The target is a DUF2262 domain-containing protein from Planctomycetia, possibly one domain of a longer chain. Its binding site combines an acidic helix and loop with a nearby strand.

Target sequence: MSSNLTLTVRGHTVRVLDGHYTSEGKPTSAAEQFAEKIIAKLPTIKKFATQQLLETFNDVWAEDEVDELTPEQFAANLTSPKIVLADELGAASIYFSDSDMFGGHLIDVWINKGKIADASLQG

Starting binder: MKRLTRKQLRRKLREAQEAGSAARAAGGDNTVPKSVEEILEFLEENDPPLAVHLRRAYRRIKRER

In silico complex, binder last:
Amino acid sequence: MSSNLTLTVRGHTVRVLDGHYTSEGKPTSAAEQFAEKIIAKLPTIKKFATQQLLETFNDVWAEDEVDELTPEQFAANLTSPKIVLADELGAASIYFSDSDMFGGHLIDVWINKGKIADASLQG
Amino acid sequence: MKRLTRKQLRRKLREAQEAGSAARAAGGDNTVPKSVEEILEFLEENDPPLAVHLRRAYRRIKRER
Repeated sequence: MSSNLTLTVRGHTVRVLDGHYTSEGKPTSAAEQFAEKIIAKLPTIKKFATQQLLETFNDVWAEDEVDELTPEQFAANLTSPKIVLADELGAASIYFSDSDMFGGHLIDVWINKGKIADASLQG
Repeated sequence: MKRLTRKQLRRKLREAQEAGSAARAAGGDNTVPKSVEEILEFLEENDPPLAVHLRRAYRRIKRER
């Protein structure tokens, strides 16, 4: 039975959509290589999310100045990434779950053509 | 209008952010306004007097920090 795969690559959960399977139902080599590239870039991905979202956290969600976060503290809260390889090679989403920072919204970093394209909140 | 405290501004921005999220969801978009500017742009379309009030308060509070 062919289905979406959930893989563990270097301790990270990776979901691979149907377009990335061999005829034998296994992930393609290209998909595995792309997942490894994303995992190697996680520090950069977290930095990008921080650059896009920190000001909003500090201005909208932090209760007082003592609750405001530094870039390093914000990035440290971006834990347990879930990586989803999209059907198009070179496209992926990386989801971070942090309900305490944004009231339960997911943080989604979008990769397109192998490059970080956007960071959004998902509700 | 009374001068907003920082906490009052944050609460109103959070409420506007949720309203913007709901409006986007009604149009099939599951994203949330991710910045104060996007929140204020939503308000400019939907409640212009409130948008003016919150933008002024935000600018003032940013200067005071």

On the target, Val60 and Trp61 offer nonpolar surface among the carboxylates of Glu55, Asp59, Glu63, Asp64, Glu65 and Glu68, while His105 and the strand from Asp118 to Gln122 complete the site. The binder meets these with its first and third helices and two loops. All structures and effects described here come from a prediction model and may not reflect real binding.

## Mutant 1: positions 14 and 58

The binder receives tyrosine in place of Arg14 and lysine in place of Tyr58. Arg14 lies against target Val60 and Trp61 and hydrogen-bonds to the Val60 backbone, while Tyr58 touches and hydrogen-bonds to target Asp59. From what the model says, the pair likely diminishes binding greatly. No reliable bound arrangement emerges, and either lost hydrogen bond could contribute.

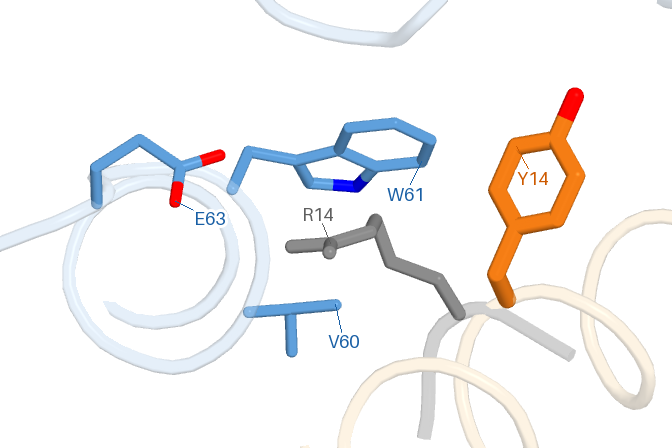
Tyrosine in place of Arg14, laid onto the earlier pose near target Val60, Trp61 and Glu63, with the old side chain gray, the new one orange and target residues blue. Throughout, dashed lines are the polar contacts of just the one model drawn; the text counts only contacts that most of the models share.

## Mutant 2: positions 10 and 38

Lysine stands in place of binder Arg10, and glutamine in place of Glu38, which has no steady contact. Arg10 hydrogen-bonds to the target backbone at Asn58, Asp59, Ala62 and Glu63 and pairs with Glu68. Carrying both replacements, the binder is probably much stronger than the starting design, and it becomes the best design so far.

Lys10 keeps the bonds to Asn58, Ala62 and Glu68. Binder Arg14 gains a salt bridge to target Glu63, while Arg6 loses one to Glu65. A compact ammonium group may suit the backbone carbonyls at this helix end, though Gln38 also removes negative charge near an acidic target, and their shares are unknown.

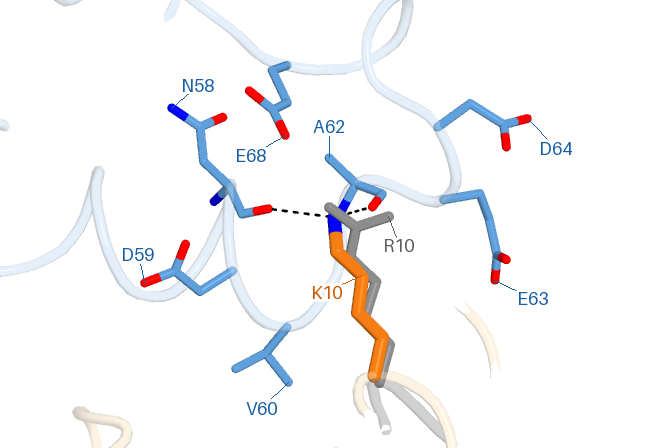
Lysine in place of Arg10, with target Asn58, Asp59, Ala62, Glu63 and Glu68.

## Mutant 3: positions 13 and 62

Methionine goes in place of binder Leu13, which rests on target Val60, and tyrosine in place of Lys62, which forms salt bridges with target Glu55 and Asp59. The mutant is predicted to underperform the best design so far by a wide margin. The model cannot place it with confidence. Tyrosine cannot supply lysine's charge, a plausible cause, although methionine may also fit less well.

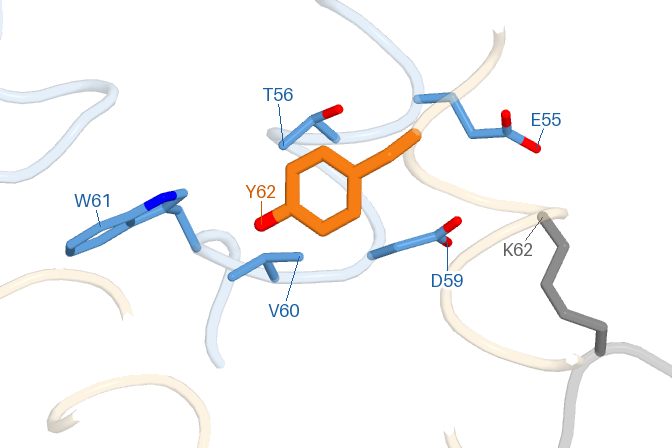
Tyrosine in place of Lys62, laid onto the earlier pose near target Glu55 and Asp59.

## Mutant 4: position 21

Alanine is put in place of binder Ser21, which only grazes target His105. Predicted binding is improved, and Ala21 is carried forward. It has no steady target contact, so the contacts do not explain the gain. Alanine favors helices more than serine does and may steady the first helix.

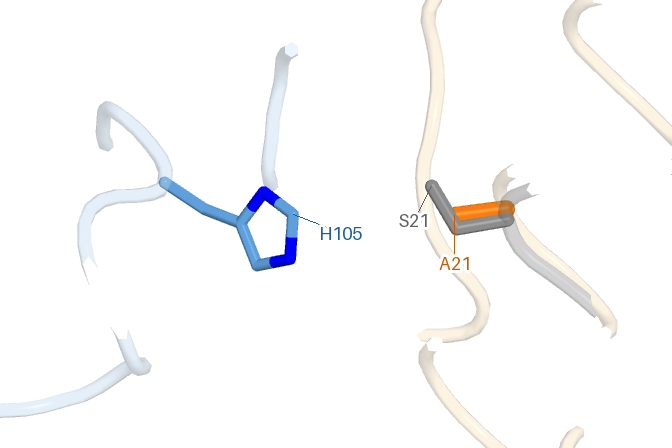
Alanine in place of Ser21, near target His105.

## Mutant 5: position 6

The binder takes asparagine in place of Arg6, the salt-bridge partner of target Glu68. This makes modelled binding much weaker. The binder shifts, bringing Asn6 against target Trp61, and the links from binder Asn30 to Gln122 and from Lys62 to Asp59 disappear. Arginine's long reach to Glu68 may help fix the binder's orientation.

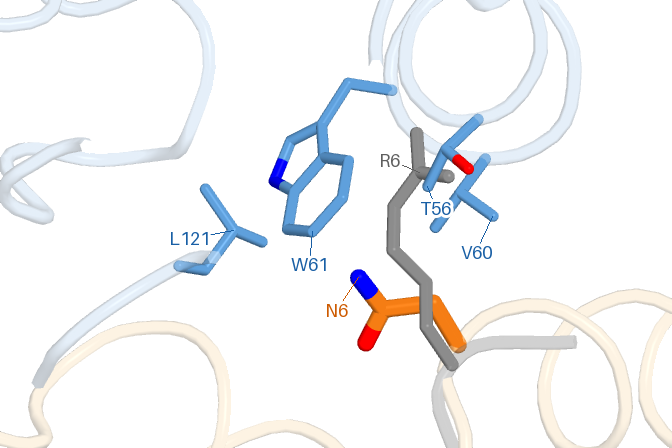
Asparagine in place of Arg6, with the old binder laid onto the new pose near target Thr56, Val60, Trp61 and Leu121.

## Mutant 6: positions 10 and 33

Glutamate comes in place of binder Lys10, which bonds to the backbone of target Asn58 and Ala62, and isoleucine in place of Pro33, which brushes target Leu121. The interface is expected to bind far worse, and no dependable complex is found. A carboxylate cannot donate hydrogen bonds to carbonyls and would face acidic neighbors. Losing proline may also loosen the loop.

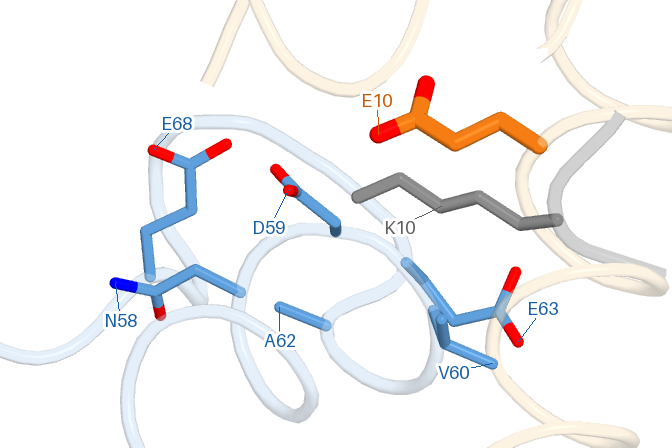
Glutamate in place of Lys10, laid onto the earlier pose near target Asn58, Asp59, Ala62 and Glu68.

## Mutant 7: positions 10, 17 and 36

The binder has arginine in place of Lys10, phenylalanine in place of Gln17 and asparagine in place of Val36. Lys10 holds the target's helix end, Gln17 touches and hydrogen-bonds to Trp61, and Val36 lightly contacts Thr56, Asp59 and Val60. According to the model, the combination likely weakens binding sharply.

Yet Arg10 regains its wider backbone bonding, Phe17 reaches target Trp61, His105 and Leu121, and Asn36 hydrogen-bonds to Asp59. Added contacts need not mean a better fit. The bridge from binder Arg14 to Glu63 is lost, as it was absent from the starting design, which hints that Arg10 competes with its neighbor.

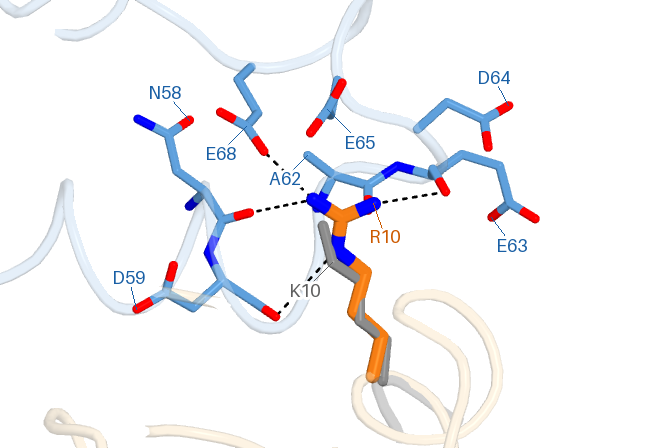
Arginine in place of Lys10, with target Asn58, Asp59, Ala62, Glu63, Asp64 and Glu68.

## Mutant 8: positions 14 and 18

Lysine appears in place of both Arg14 and Glu18 of the binder. Arg14 engages target Val60, Trp61 and Glu63, and Glu18 touches and hydrogen-bonds to His105. With these replacements the binder is probably much weaker than the best design so far. Lys14 keeps Trp61 and Glu63 but releases Val60, and Lys18 leaves His105, merely skimming Trp61. Positive charge alone seems a poor substitute for specific hydrogen bonds.

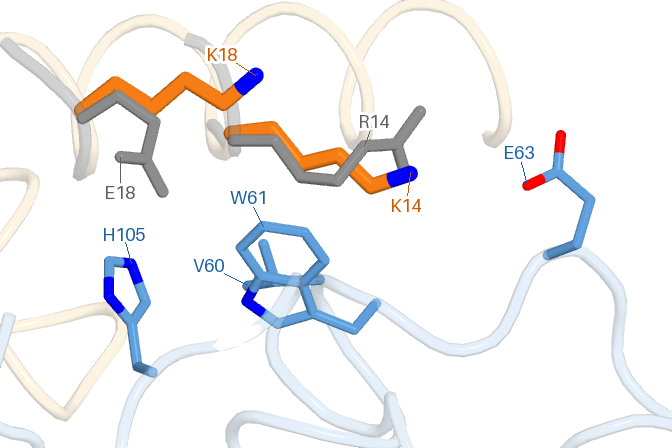
Lysine in place of Arg14 and Glu18, with target Val60, Trp61, Glu63 and His105.

## Mutant 9: position 6

Lysine is set in place of binder Arg6, which pairs with target Glu68. In the prediction, this mutant underperforms the best design so far. Lys6 pairs with target Glu65 instead. Since charge is conserved, arginine's length or forked tip probably matters for reaching Glu68.

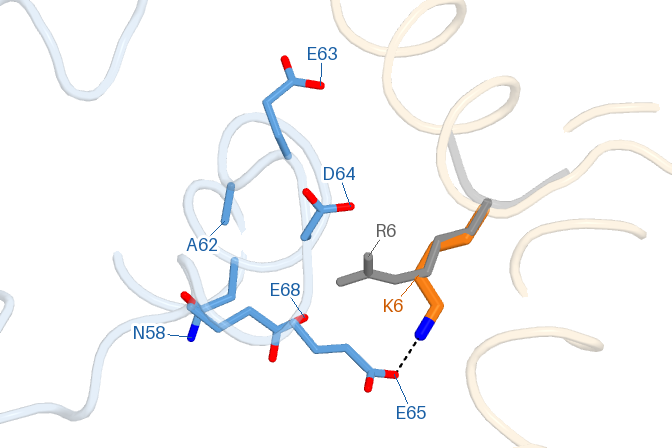
Lysine in place of Arg6, with target Glu65 and Glu68.

## Mutant 10: positions 10 and 36

The binder carries alanine in place of Lys10, which bonds to target Asn58 and Ala62, and arginine in place of Val36, which lightly touches Thr56, Asp59 and Val60. Computed binding is severely impaired, with no trustworthy docking. Alanine removes the backbone hydrogen bonds, and the bulk of Arg36 may add crowding.

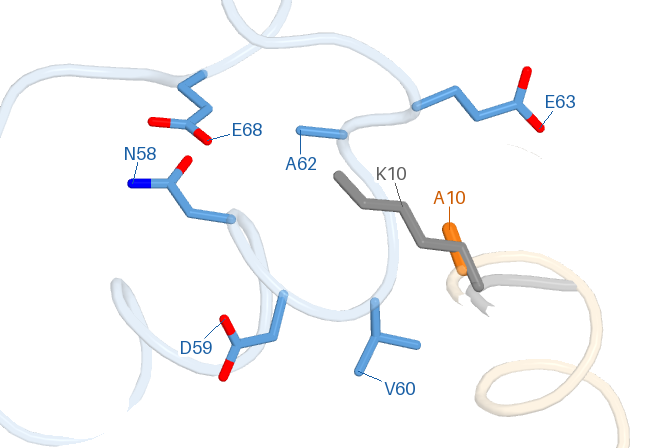
Alanine in place of Lys10, with target Asn58, Asp59, Val60 and Ala62.

## Mutant 11: positions 7, 10 and 58

Glutamate enters in place of binder Lys7, arginine in place of Lys10 and serine in place of Tyr58. The old residues respectively pair with target Asp64, bond to the helix-end backbone and hold Asp59. The changes make predicted binding far weaker, leaving the binder's position uncertain. Glu7 could repel Asp64 and serine is probably too short for Asp59, but none of the replacements is isolated.

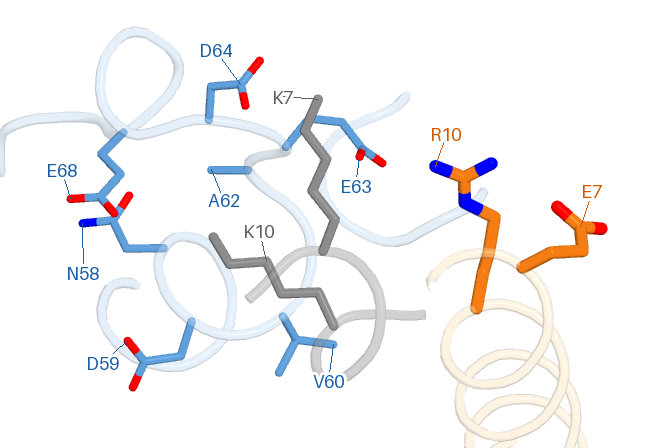
Arginine in place of Lys10 and glutamate in place of Lys7, laid onto the earlier pose near target Asn58, Ala62, Asp64 and Glu68.

## Mutant 12: positions 6 and 32

The binder gets glutamate in place of Arg6, the partner of target Glu68, and isoleucine in place of Val32, which lies on His105 and Leu121 and shares a backbone hydrogen bond with Leu121. The modelled interface binds worse. Ile32 keeps those contacts and also touches Gln122 and Gly123, while Glu6 sits close to the like charge of Glu68. Repulsion is a likely cause, although the loss is smaller than with neutral Asn6, so charge is not the whole explanation.

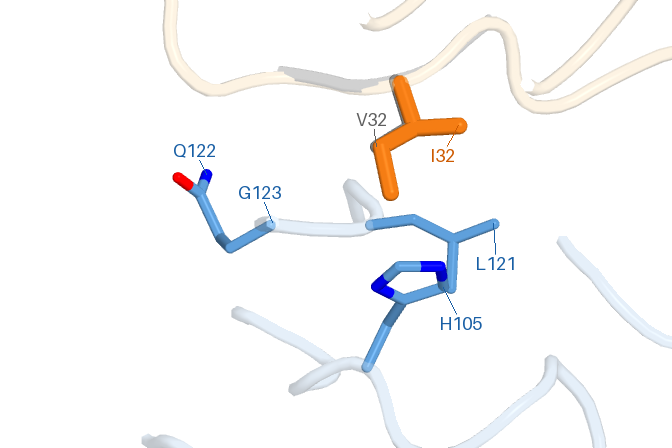
Isoleucine in place of Val32, with target His105, Leu121, Gln122 and Gly123.

## Mutant 13: position 36

Methionine is introduced in place of binder Val36, which has only glancing contact with target Thr56, Asp59 and Val60. The model suggests that this likely diminishes binding. Met36 touches the same residues just as lightly, so the contacts offer no explanation.

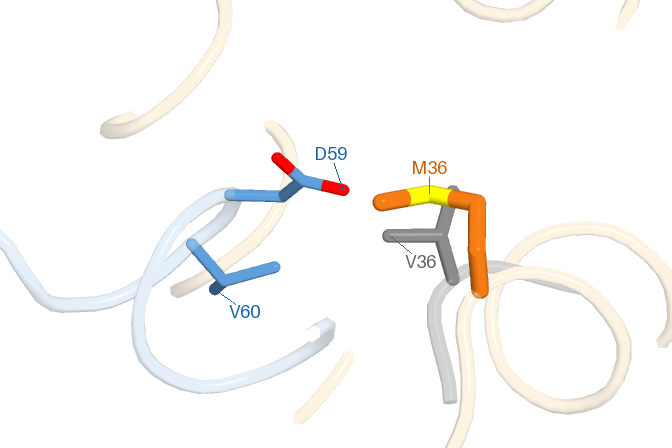
Methionine in place of Val36, near target Asp59 and Val60.

## Mutant 14: positions 10, 14 and 36

The binder bears phenylalanine in place of Lys10, tryptophan in place of Arg14 and methionine in place of Val36. Lys10 and Arg14 both hydrogen-bond to the target's helix-end backbone, and Val36 grazes that helix. This binder is probably far weaker than the best design so far, and it yields no convincing complex. Met36 is already unfavorable alone, and the rings likely add a cost by exchanging charged donors for bulk.

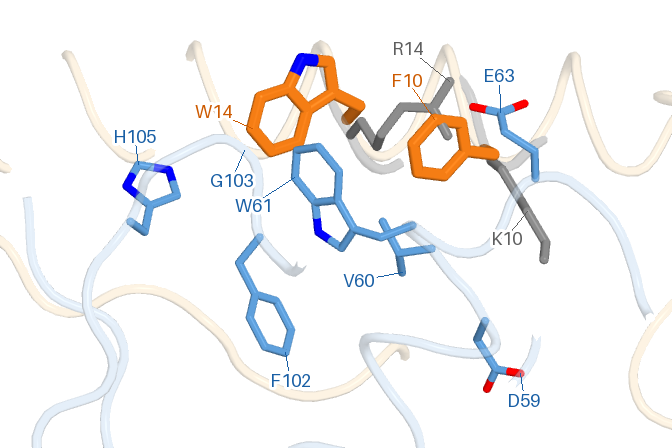
Phenylalanine in place of Lys10 and tryptophan in place of Arg14, laid onto the earlier pose near target Asp59, Val60, Trp61 and Glu63.

## Mutant 15: positions 7, 8 and 17

Arginine goes in place of binder Lys7, glutamate in place of Gln8 and methionine in place of Gln17. Lys7 pairs with target Asp64, Gln8 has no steady contact, and Gln17 touches and hydrogen-bonds to Trp61. The mutant is predicted to outperform the best design so far, and all three replacements are kept.

Arg7 retains the Asp64 bridge, Glu8 makes no lasting contact, and Met17 lies against Trp61 without the hydrogen bond. A flexible nonpolar chain may suit the indole ring, though the gain belongs to the set as a whole.

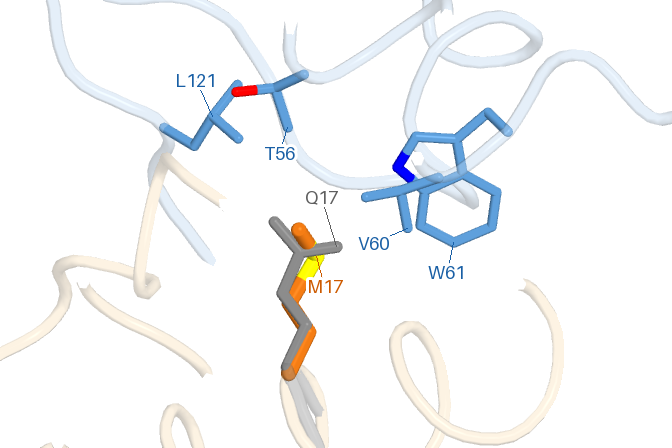
Methionine in place of Gln17, with target Val60, Trp61 and Leu121.

## Mutant 16: position 7

Tyrosine stands in place of binder Arg7, the partner of target Asp64. Binding is expected to be impaired. Tyr7 only skims target Glu63, and binder Val32 loses contact with Gln122. Both lysine and arginine bridge to Asp64, so the missing positive charge probably accounts for the decline.

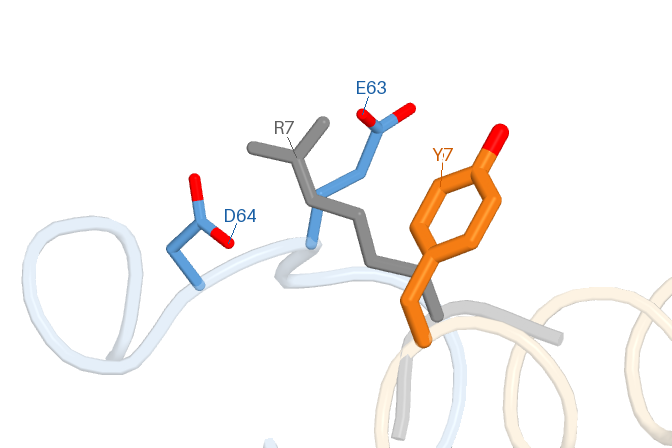
Tyrosine in place of Arg7, with target Glu63 and Asp64.

## Mutant 17: positions 6 and 58

The binder takes leucine in place of Arg6, which pairs with target Glu68, and tryptophan in place of Tyr58, which touches and hydrogen-bonds to Asp59. Together they make computed binding much weaker. Leu6 finds no steady partner, and Trp58 touches Asp59 without a hydrogen bond. Binder Val36 settles against Asp59, but Leu13 loses target Val60, Lys34 loses Leu53 and Lys62 loses Glu55. Removing these polar anchors seems to unsettle the wider interface.

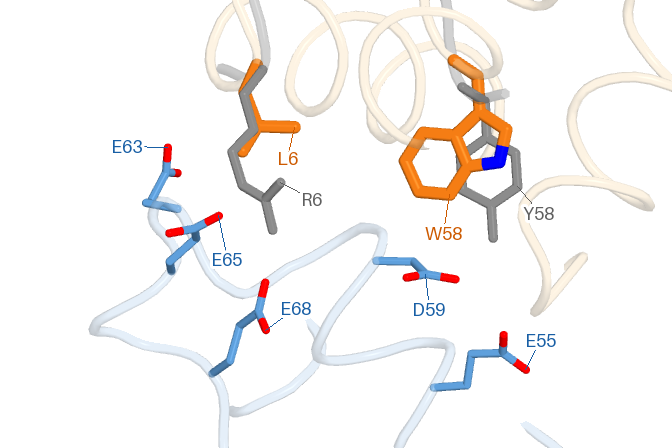
Tryptophan in place of Tyr58 and leucine in place of Arg6, with target Glu55, Asp59 and Glu68.

## Mutant 18: positions 2, 45 and 63

Proline comes in place of binder Lys2, arginine in place of Glu45 and alanine in place of Arg63. None of the old residues steadily touches the target. The predicted interface binds about the same, and the replacements are not kept. The new residues also lack steady contacts, which probably explains the tolerance.

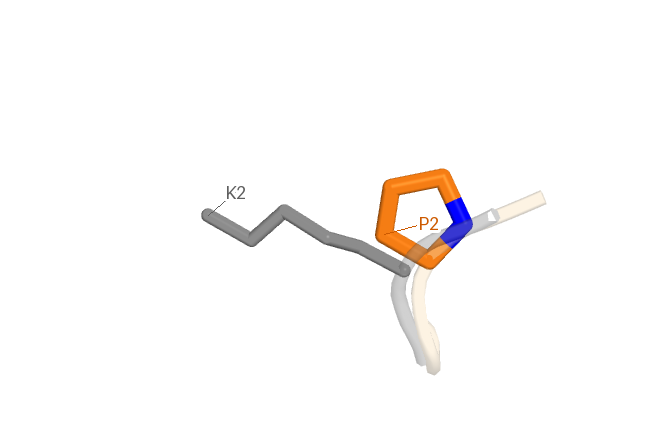
Proline in place of Lys2, with no target residue close enough to be drawn.

## What the target asks of a binder

The best design overall is mutant 15, which carries Arg7, Glu8, Lys10, Met17, Ala21 and Gln38. Its interface is modelled with confidence, and it is predicted to bind far better than the starting design.

Final binder: MKRLTRRELKRKLREAMEAGAAARAAGGDNTVPKSVEQILEFLEENDPPLAVHLRRAYRRIKRER

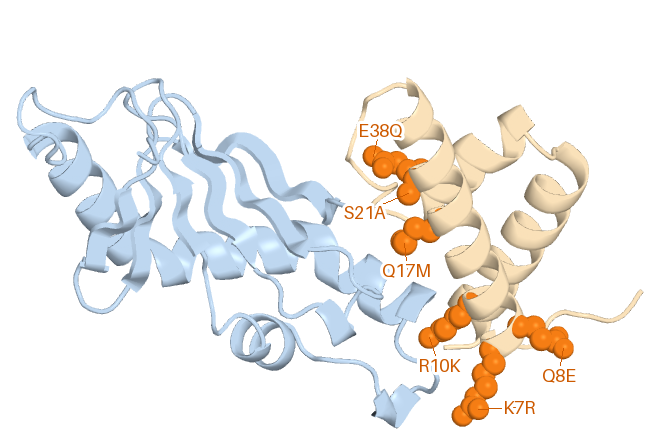
The final complex, with the target pale blue, the binder pale orange and side chains that differ from the start as orange spheres.

The predictions favor a first helix with precisely placed positive groups: Arg6 for target Glu68, a basic residue at position 7 for Asp64, Lys10 for the backbone of Asn58 and Ala62, and Arg14 for Glu63 and the Val60 backbone. Beside these, binder Leu13 and Met17 cover Val60 and Trp61 with nonpolar chains, Glu18 accepts a hydrogen bond from His105, and alanine is preferred to serine at position 21.

In the binder's loop, Asn30, Val32 and Lys34 follow the target's strand, with Lys34 pairing with Asp118. Further on, Tyr58 hydrogen-bonds to target Asp59, Lys62 bridges Glu55 and Asp59, and Arg65 bridges Glu65 and Glu68. These residues are retained throughout, but none is tested alone.

The predictions argue against acidic or uncharged residues at binder positions 6, 7 and 10, aromatic rings in place of the basic anchors, and a longer side chain at position 36, although much of this evidence comes from combined replacements. Even lysine and arginine are not interchangeable, since this target appears to select for the reach and shape of a charged group as well as its sign.